An arginine on a loop, followed directly by a proline and a leucine, is the landmark of this site on shikimate kinase from Bacillaceae. The binder is a helical miniprotein of 84 residues.

Target sequence: MKPIFITGFMGTGKTTVGKVLAEKLGCPVLDTDQMIEHAAGKQIKDIFKEDGEEVFRSLETQMIERAPSENAVITTGGGLPVRKVNREKMKESGIVIFLQTDLDVIFERVQQDENRPLASKASKEELSSLYESRVNAYEDCTIKIKTEGKTIEQLADELIERIKELETRHTS

Starting binder: NKKKKIMIRALLRFLDYLEKQDNKDLRKLAKKFRKFLKKHGKKLSVKELKKAAKKFFKKVAKHEDDFDEDARDFMGFFFDGPPQ

Predicted structure:
Amino acid sequence: MKPIFITGFMGTGKTTVGKVLAEKLGCPVLDTDQMIEHAAGKQIKDIFKEDGEEVFRSLETQMIERAPSENAVITTGGGLPVRKVNREKMKESGIVIFLQTDLDVIFERVQQDENRPLASKASKEELSSLYESRVNAYEDCTIKIKTEGKTIEQLADELIERIKELETRHTS
Amino acid sequence: NKKKKIMIRALLRFLDYLEKQDNKDLRKLAKKFRKFLKKHGKKLSVKELKKAAKKFFKKVAKHEDDFDEDARDFMGFFFDGPPQ
């Protein structure tokens, strides 16, 4: 099974969907931001402070290259798919899942998120504008799935079915 | 122009956040950049605004211990790549 990358805007539930999907597939779940910190030996804040943005963006690309070649679910930071080289590398090596959540739902979740003191104070218009700036990058994926009206279990089951369908179409 | 307006509002919200921090140097940097935006914001192109914001964020990063996912996502207009 190819590695599975999960992308999406803030508040889409990438981490939760990733964990449940990995559990059902019997494989590990990894997070690109955590992979970056482990590889760099320091926190992302210190990477920005000491090395700068371009080093951080280079590390994002490196984590895609260093991702397991099979049997892993990798959750990505919301900005990682914006660079075309990252999208190309993810699609070349694995299956890229875009979790699409209605902006009204994202806005509600973000407003209640105590770990996002900047985003939780944004107007809906500001949040919508950021989403619009990123959405074409997220759309450049293997599988797009809408999350509304579905439990995490239902999302994971649907994703497994779609992944199996893709693997059946590509005989070895 | 509508995109530039929203980008400036997002920057002003980030400046509001910085001015609430206990770090005097960050508050000073935020006030200086706010004055810059008030004086020059309407004259700048989107590309020029992004460049100015990137320089500002480099200064903030040297003094701010928390440039986390929230800050990166919220300021995505300035970190996510070149203008089109």
């Amino acid at each position: 099974m190819k590695p599975i990358f999960i992308t999406g805007f803030m508040g889409t539930g990438k981490t939760t969907v990733g964990k449940v999907l990995a559990e059902k597939l019997g494989c590990p779940v990894l997070d690109t931001d955590q992979m970056i910190e482990h590889a760099a030996g320091k926190q992302i804040k210190d990477i920005f402070k000491e090395d700068g943005e371009e080093v951080f963006r280079s590390l994002e690309t490196q984590m895609i290259e260093r991702a397991p070649s099979e049997n892993a679910v990798i959750t990505t930071g919301g900005g990682l798919p914006v660079r075309k080289v990252n999208r190309e590398k993810m699609k070349e090596s694995g299956i890229v899942i875009f979790l699409q959540t209605d902006l009204d739902v994202i806005f509600e979740r973000v407003q209640q998120d105590e770990n996002r003191p900047l985003a939780s104070k944004a107007s809906k218009e500001e949040l919508s504008s950021l989403y619009e700036s990123r959405v074409n990058a997220y759309e450049d994926c293997t599988i797009k799935i809408k999350t509304e009206g579905k439990t995490i279990e239902q999302l994971a089951d649907e994703l497994i079915e779609r992944i199996k369908e893709l693997e059946t179409r590509h005989t070895s | 122009n509508k995109k530039k307006k929203i980008m400036i509002r997002a920057l002003l919200r980030f400046l509001d956040y910085l001015e609430k921090q206990d770090n005097k140097d960050l508050r000073k940097l935020a006030k200086k950049f706010r004055k810059f935006l008030k004086k020059h914001g309407k004259k700048l192109s989107v590309k020029e605004l992004k460049k100015a914001a990137k320089k500002f964020f480099k200064k903030v990063a040297k003094h701010e211990d928390d440039f986390d996912e929230d800050a990166r996502d919220f300021m995505g207009f300035f970190f996510d790549g070149p203008p089109q």

All structures here, and every gain or loss in binding, are computed predictions that no measurement has confirmed. Each candidate is built on the reference, the best design so far, and compared with it; only a winner's substitutions carry forward.

Problem. What does G76D, in binder helix 4, do to the starting design?

Solution. The candidate scores below the reference. G76 only grazes target L130 and R134, and with aspartate the binder cannot be placed reliably. There may be too little room for a side chain.

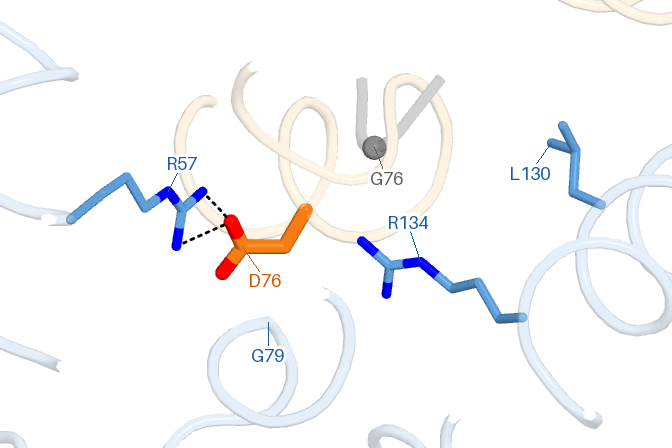
G76D near target R57, L130 and R134, with the old residue gray, the new one orange and the target's residues blue. Throughout, dashed lines are the polar contacts of just the one model drawn; a bond that most other predictions lack is treated as absent in the text.

Problem. How does F67I/D73V, spanning helix 4 and the loop before it, fare?

Solution. The predicted effect is negative. Binder F67 rests on target F48, while D73 lies against target M10 and forms salt bridges with R116 and R134. The candidate has no dependable binding mode. Losing either the ring or the charge could be responsible.

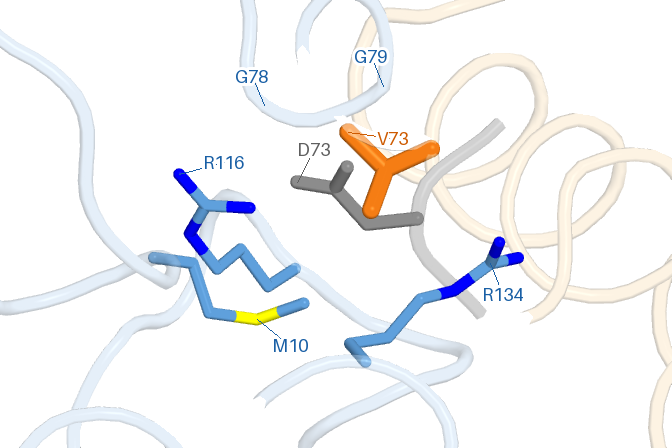
D73V among target M10, R116 and R134.

Problem. What follows from E64G, in the loop after binder helix 3?

Solution. It scores far above the reference and replaces it. E64 has no stable contact, and glycine merely brushes target K49. Elsewhere, binder A10 gains a backbone hydrogen bond to target E126, while binder F74 leaves target A122. These small changes do not explain so large a gain; perhaps the loop settles more easily without glutamate.

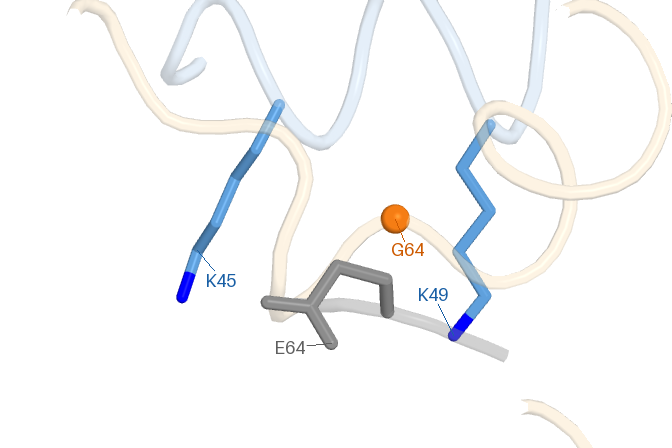
E64G with target K45 and K49.

Problem. With G64 in place, how does G76D compare?

Solution. It comes out behind in the prediction. Where glycine only skims target R134, aspartate makes a backbone hydrogen bond with it and a salt bridge with R57, but also approaches the acidic E53. The new bonds may not repay the cost of fitting a charge here.

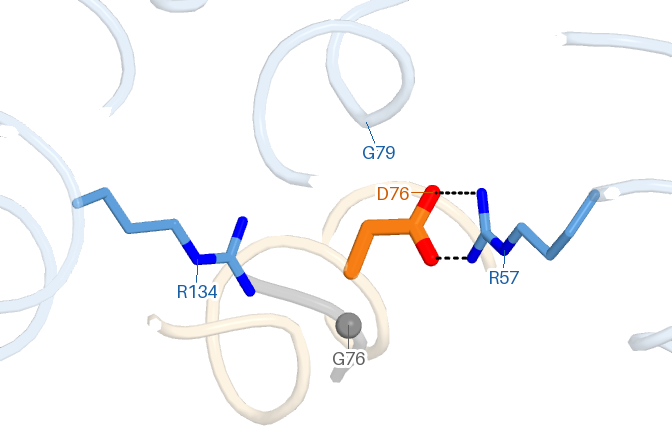
G76D beside target R57, G79 and R134.

Problem. What is the effect of R9Q/D68N, which neutralizes charges in helix 1 and the loop?

Solution. The pair is predicted to diminish binding. Binder position 9 has only marginal contact with target E126 either way, and position 68 has no lasting partner. Binder R72 loses its packing on target F56. Weaker attraction to E126 is plausible, but the contacts single out neither substitution.

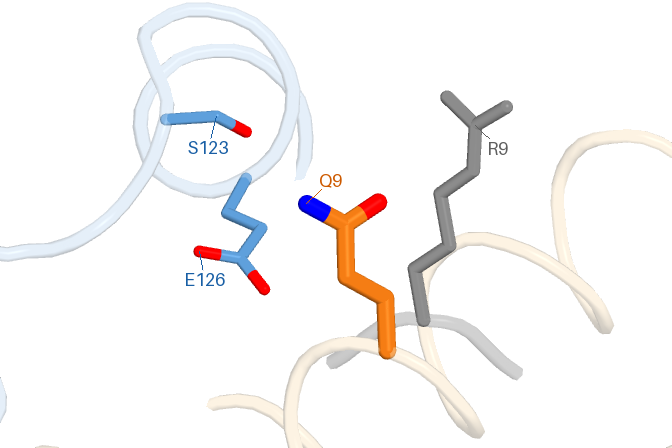
R9Q near target S123 and E126.

Problem. What happens when R72E reverses a charge in helix 4?

Solution. The candidate scores far below the reference. Binder R72 pairs with target D33 and lies against I44, F48 and F56; with glutamate, no reliable complex emerges. A shorter, negative side chain would likely repel D33 and cover this hydrophobic patch poorly.

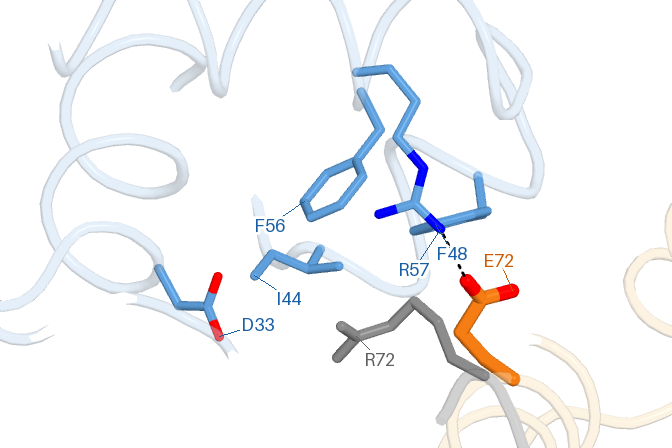
R72E amid target D33, I44, F48 and F56.

Problem. How does A61Q, in helix 3, compare?

Solution. It is inferior by the score. Both alanine and glutamine pack against target F48, so the contacts leave the result unexplained. A small nonpolar group may suit that ring better than a long polar one.

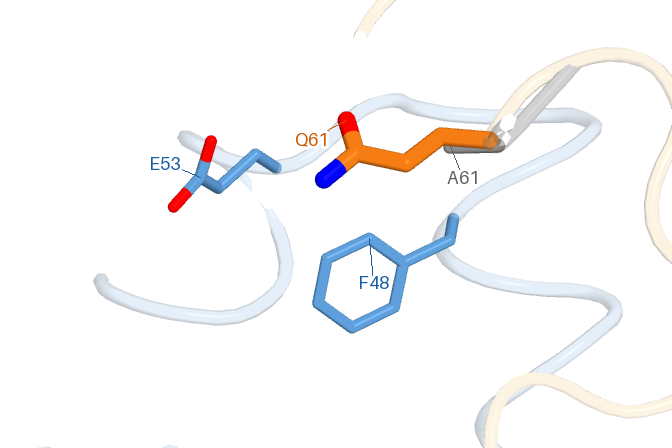
A61Q with target F48 and E53.

Problem. What does G64I/A71L do by adding hydrophobic bulk to the loop and helix 4?

Solution. It is predicted to boost binding and becomes the reference. L71 packs against target L118, which alanine scarcely reaches, and binder F77 gains contact with target E126. I64 gives up glycine's faint touch on target K49. Better coverage of L118 is a likely reason, though the substitutions are not tested separately. Glycine itself is evidently dispensable at position 64.

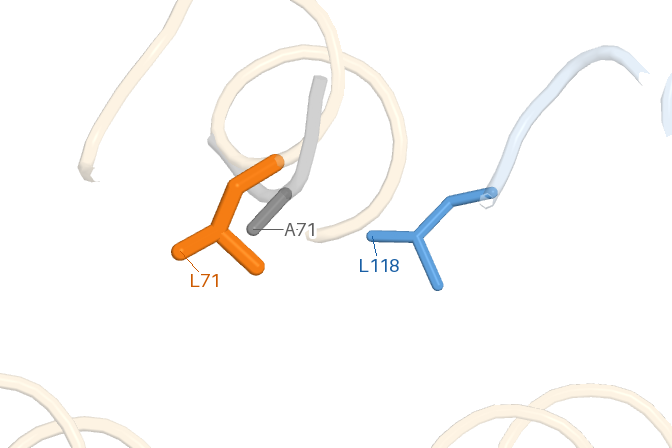
A71L next to target L118.

Problem. How does A10I/D68N, in helix 1 and the loop, fare?

Solution. It comes out ahead in the prediction, and both substitutions are kept. I10 still lies against target E126, without alanine's backbone hydrogen bond, while N68 lightly meets target P117 as well as N115. Binder R13 moves its hydrogen bond from the backbone of target L118 to that of K121. Binder D65 gains a backbone hydrogen bond to target K45, and binder D70 gains packing on target P117. The benefit may lie in this broader adjustment, and neither substitution can claim it alone.

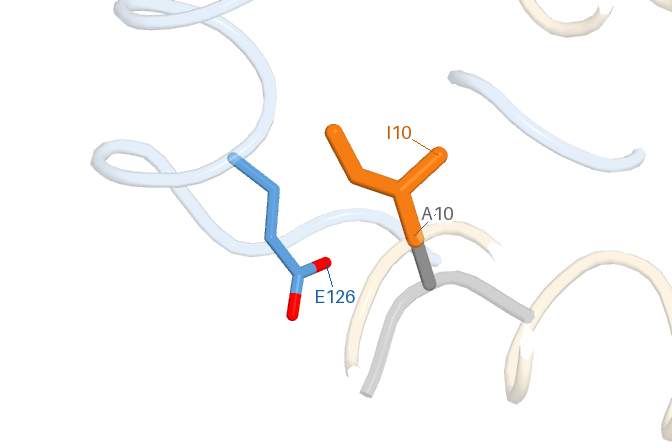
A10I beside target E126.

Problem. What comes of F79K, at the end of helix 4?

Solution. It scores about level with the reference, so F79 stays. Lysine keeps phenylalanine's packing on target E53 and adds a salt bridge. The cost of drawing both charges away from water may cancel their attraction.

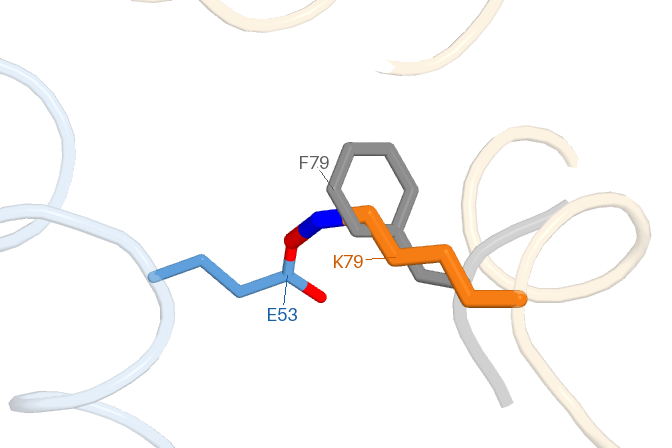
F79K with target E53.

Problem. What does G76D do in the reference carrying I10, I64, N68 and L71?

Solution. The predicted effect is negative. Aspartate replaces glycine's slight contact with salt bridges to target R57 and R134, but binder I6 loses its packing on target S129. Even with complementary charges nearby, a side chain here seems to disturb how the binder sits.

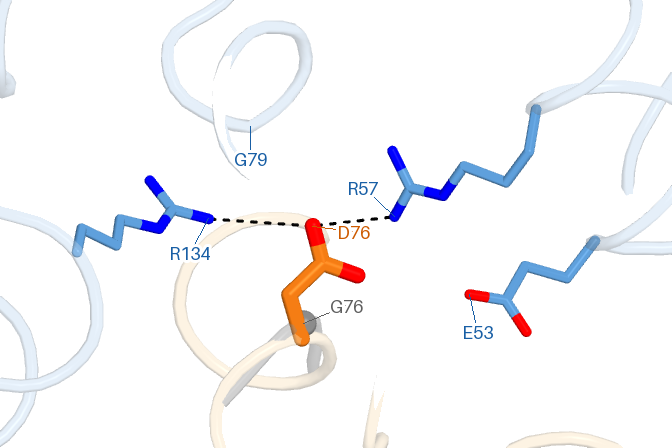
G76D among target E53, R57 and R134.

Problem. How does F57L/A61Q, both in helix 3, compare?

Solution. This candidate scores below the reference. Binder position 57 holds no consistent contact in either form, and position 61 stays on target F48. Binder D65 gains a salt bridge to target K49, but binder I6, F74 and M75 lose packing on target S129, A122 and F48, respectively. Since A61Q also loses alone, it probably contributes; the role of F57L is unresolved.

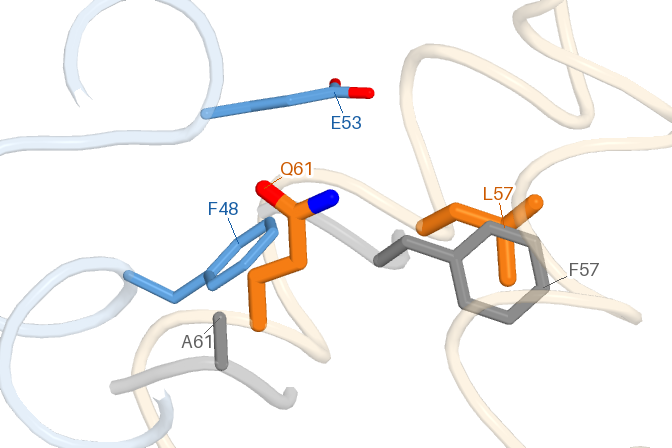
F57L/A61Q with target F48 and E53.

Problem. What results from E69Q, which turns an acid in helix 4 into an amide?

Solution. It is predicted to diminish binding. Binder E69 sits near the like-charged target D33, yet forms a salt bridge with R116 and a hydrogen bond to the backbone of G78. Glutamine only grazes these residues, and binder M75 slips off target F48. Glutamate's bonds apparently outweigh the repulsion.

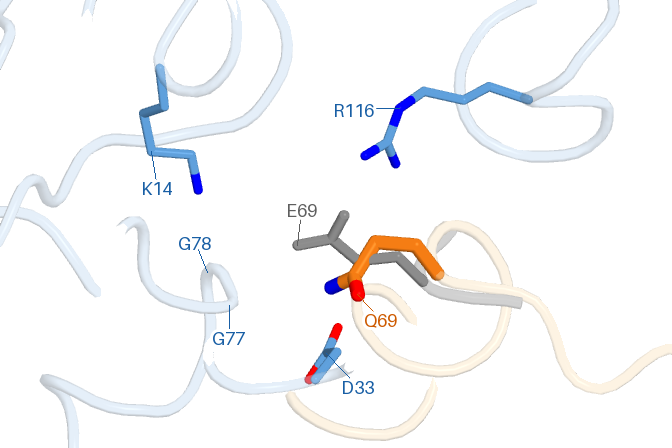
E69Q near target D33, G78 and R116.

Problem. How does the charge reversal D80K, just past helix 4, fare?

Solution. It is inferior by the score. Binder D80 rests on target V82 and pairs with R134, whereas lysine finds no steady partner, probably because the arginine repels it. New contacts elsewhere, including binder P82 on target R83, do not make up the difference.

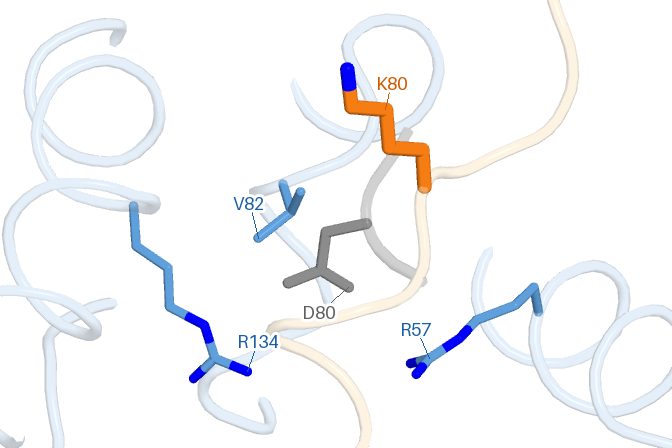
D80K with target R57, V82 and R134.

Problem. What happens when D70F puts an aromatic ring in helix 4?

Solution. The candidate comes out far behind in the prediction. Binder D70 nestles against the target loop, pairing with R116 and hydrogen bonding to the backbone of L118 and A119. Phenylalanine instead meets target M10, A122, L127, L130 and their neighbors. The whole binder shifts, and its I6 and R9 lose packing and a salt bridge, respectively, with target E125. The aspartate likely fixes the binder's position through directional bonds that a ring cannot supply.

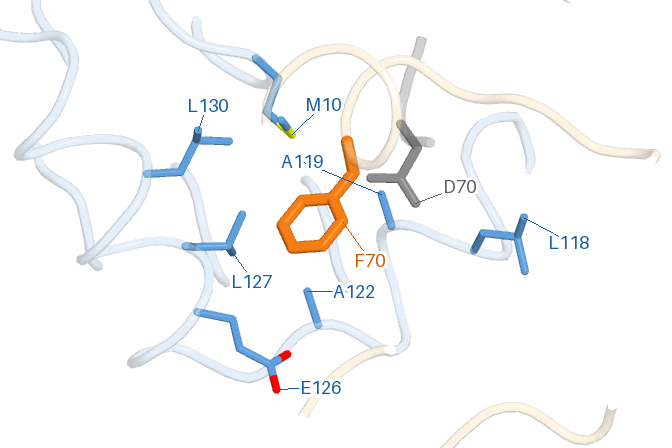
D70F among target M10, L118, A119, A122, L127 and L130.

Problem. What does R9A/R13V do in helix 1?

Solution. Its predicted effect is negative. Binder R9 forms salt bridges with target E125 and E126 and a hydrogen bond with S123; binder R13 pairs with E126 and bonds to the K121 backbone. Alanine and valine offer only packing, on target E126 and L118 respectively. This acidic patch appears to favor long cationic partners, though each arginine's share is unknown.

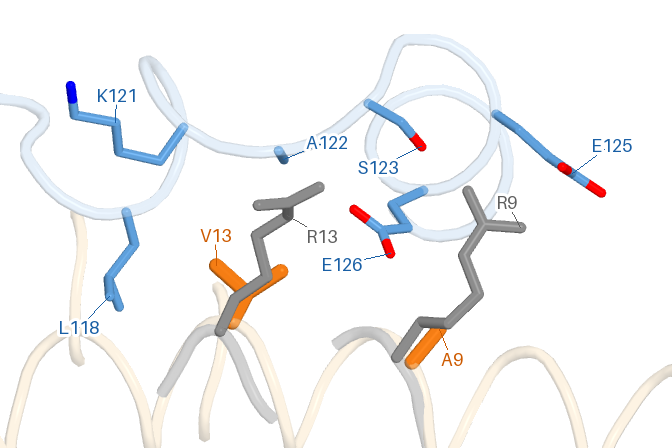
R9A/R13V with target L118, K121, E125 and E126.

Problem. How does F77Y, which adds a hydroxyl in helix 4, compare?

Solution. It is superior by the score and becomes the reference. Tyrosine preserves the ring's packing on target S129, L130 and S133 and adds a hydrogen bond to S129. Binder N68 also gains a bond to the backbone of target N115, while binder I6 leaves S129. A ring with a polar tip plausibly suits this mix of leucine and serines.

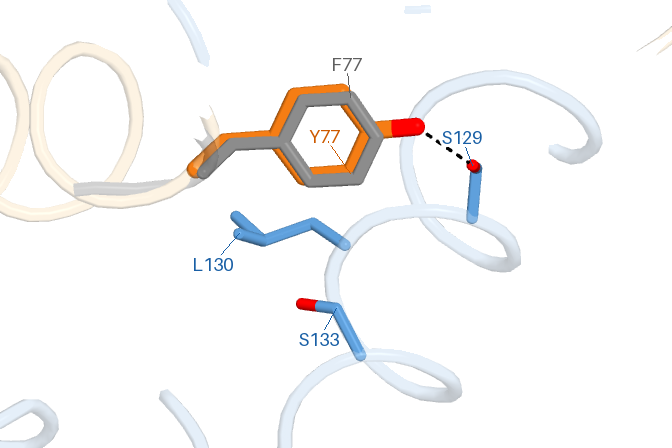
F77Y beside target S129, L130 and S133.

Problem. What follows from I64G/G76D, in the loop and helix 4?

Solution. The pair scores below the reference. G64 brushes target K45 and K49, where isoleucine has no stable contact, and D76 turns faint contacts with target R57 and R134 into salt bridges. Binder N68 loses its bond to target N115, binder F74 leaves target A122, and binder R72 trades target I44 for F56. G76D is the likelier cause, given its losses alone, but I64G may contribute.

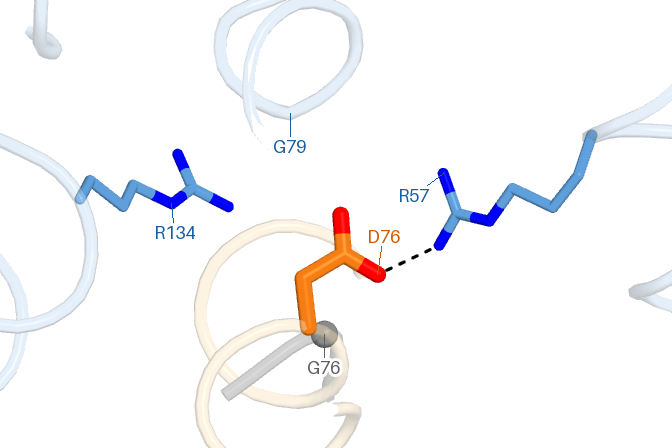
G76D near target R57, G79 and R134.

The best design overall is the F77Y candidate, which differs from the start by A10I/E64I/D68N/A71L/F77Y. It scores far above the starting binder, and its interface is predicted with confidence.

Final binder: NKKKKIMIRILLRFLDYLEKQDNKDLRKLAKKFRKFLKKHGKKLSVKELKKAAKKFFKKVAKHIDDFNEDLRDFMGYFFDGPPQ

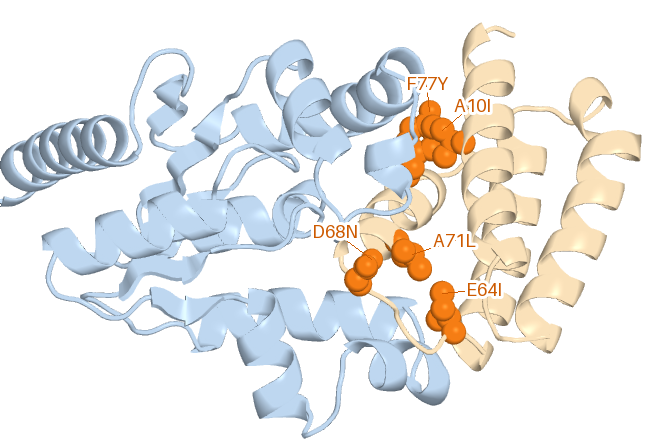
The final complex, with the target pale blue, the binder pale orange and the side chains that differ from the start as orange spheres.

The predictions favor a binder whose helix 4 carries the interface with well-placed charges. Acids at binder positions 69, 70 and 73 meet target R116, those at 73 and nearby 80 meet R134, and D70 also holds the target backbone. Arginine is favored at binder position 72, facing target D33, and at 9 and 13, facing the E125 and E126 patch.

Around these charges, the favored design covers target L118 with binder F14, Y17, L71 and F74, covers target F48 with binder A61, F67 and M75, and sets tyrosine 77 against target S129. Position 64 does better without glutamate, and position 79 accepts phenylalanine or lysine. The predictions disfavor removing or reversing the paired charges, above all at 70 and 72, putting glutamine at 61, and replacing glycine 76 with aspartate, even when it makes new salt bridges.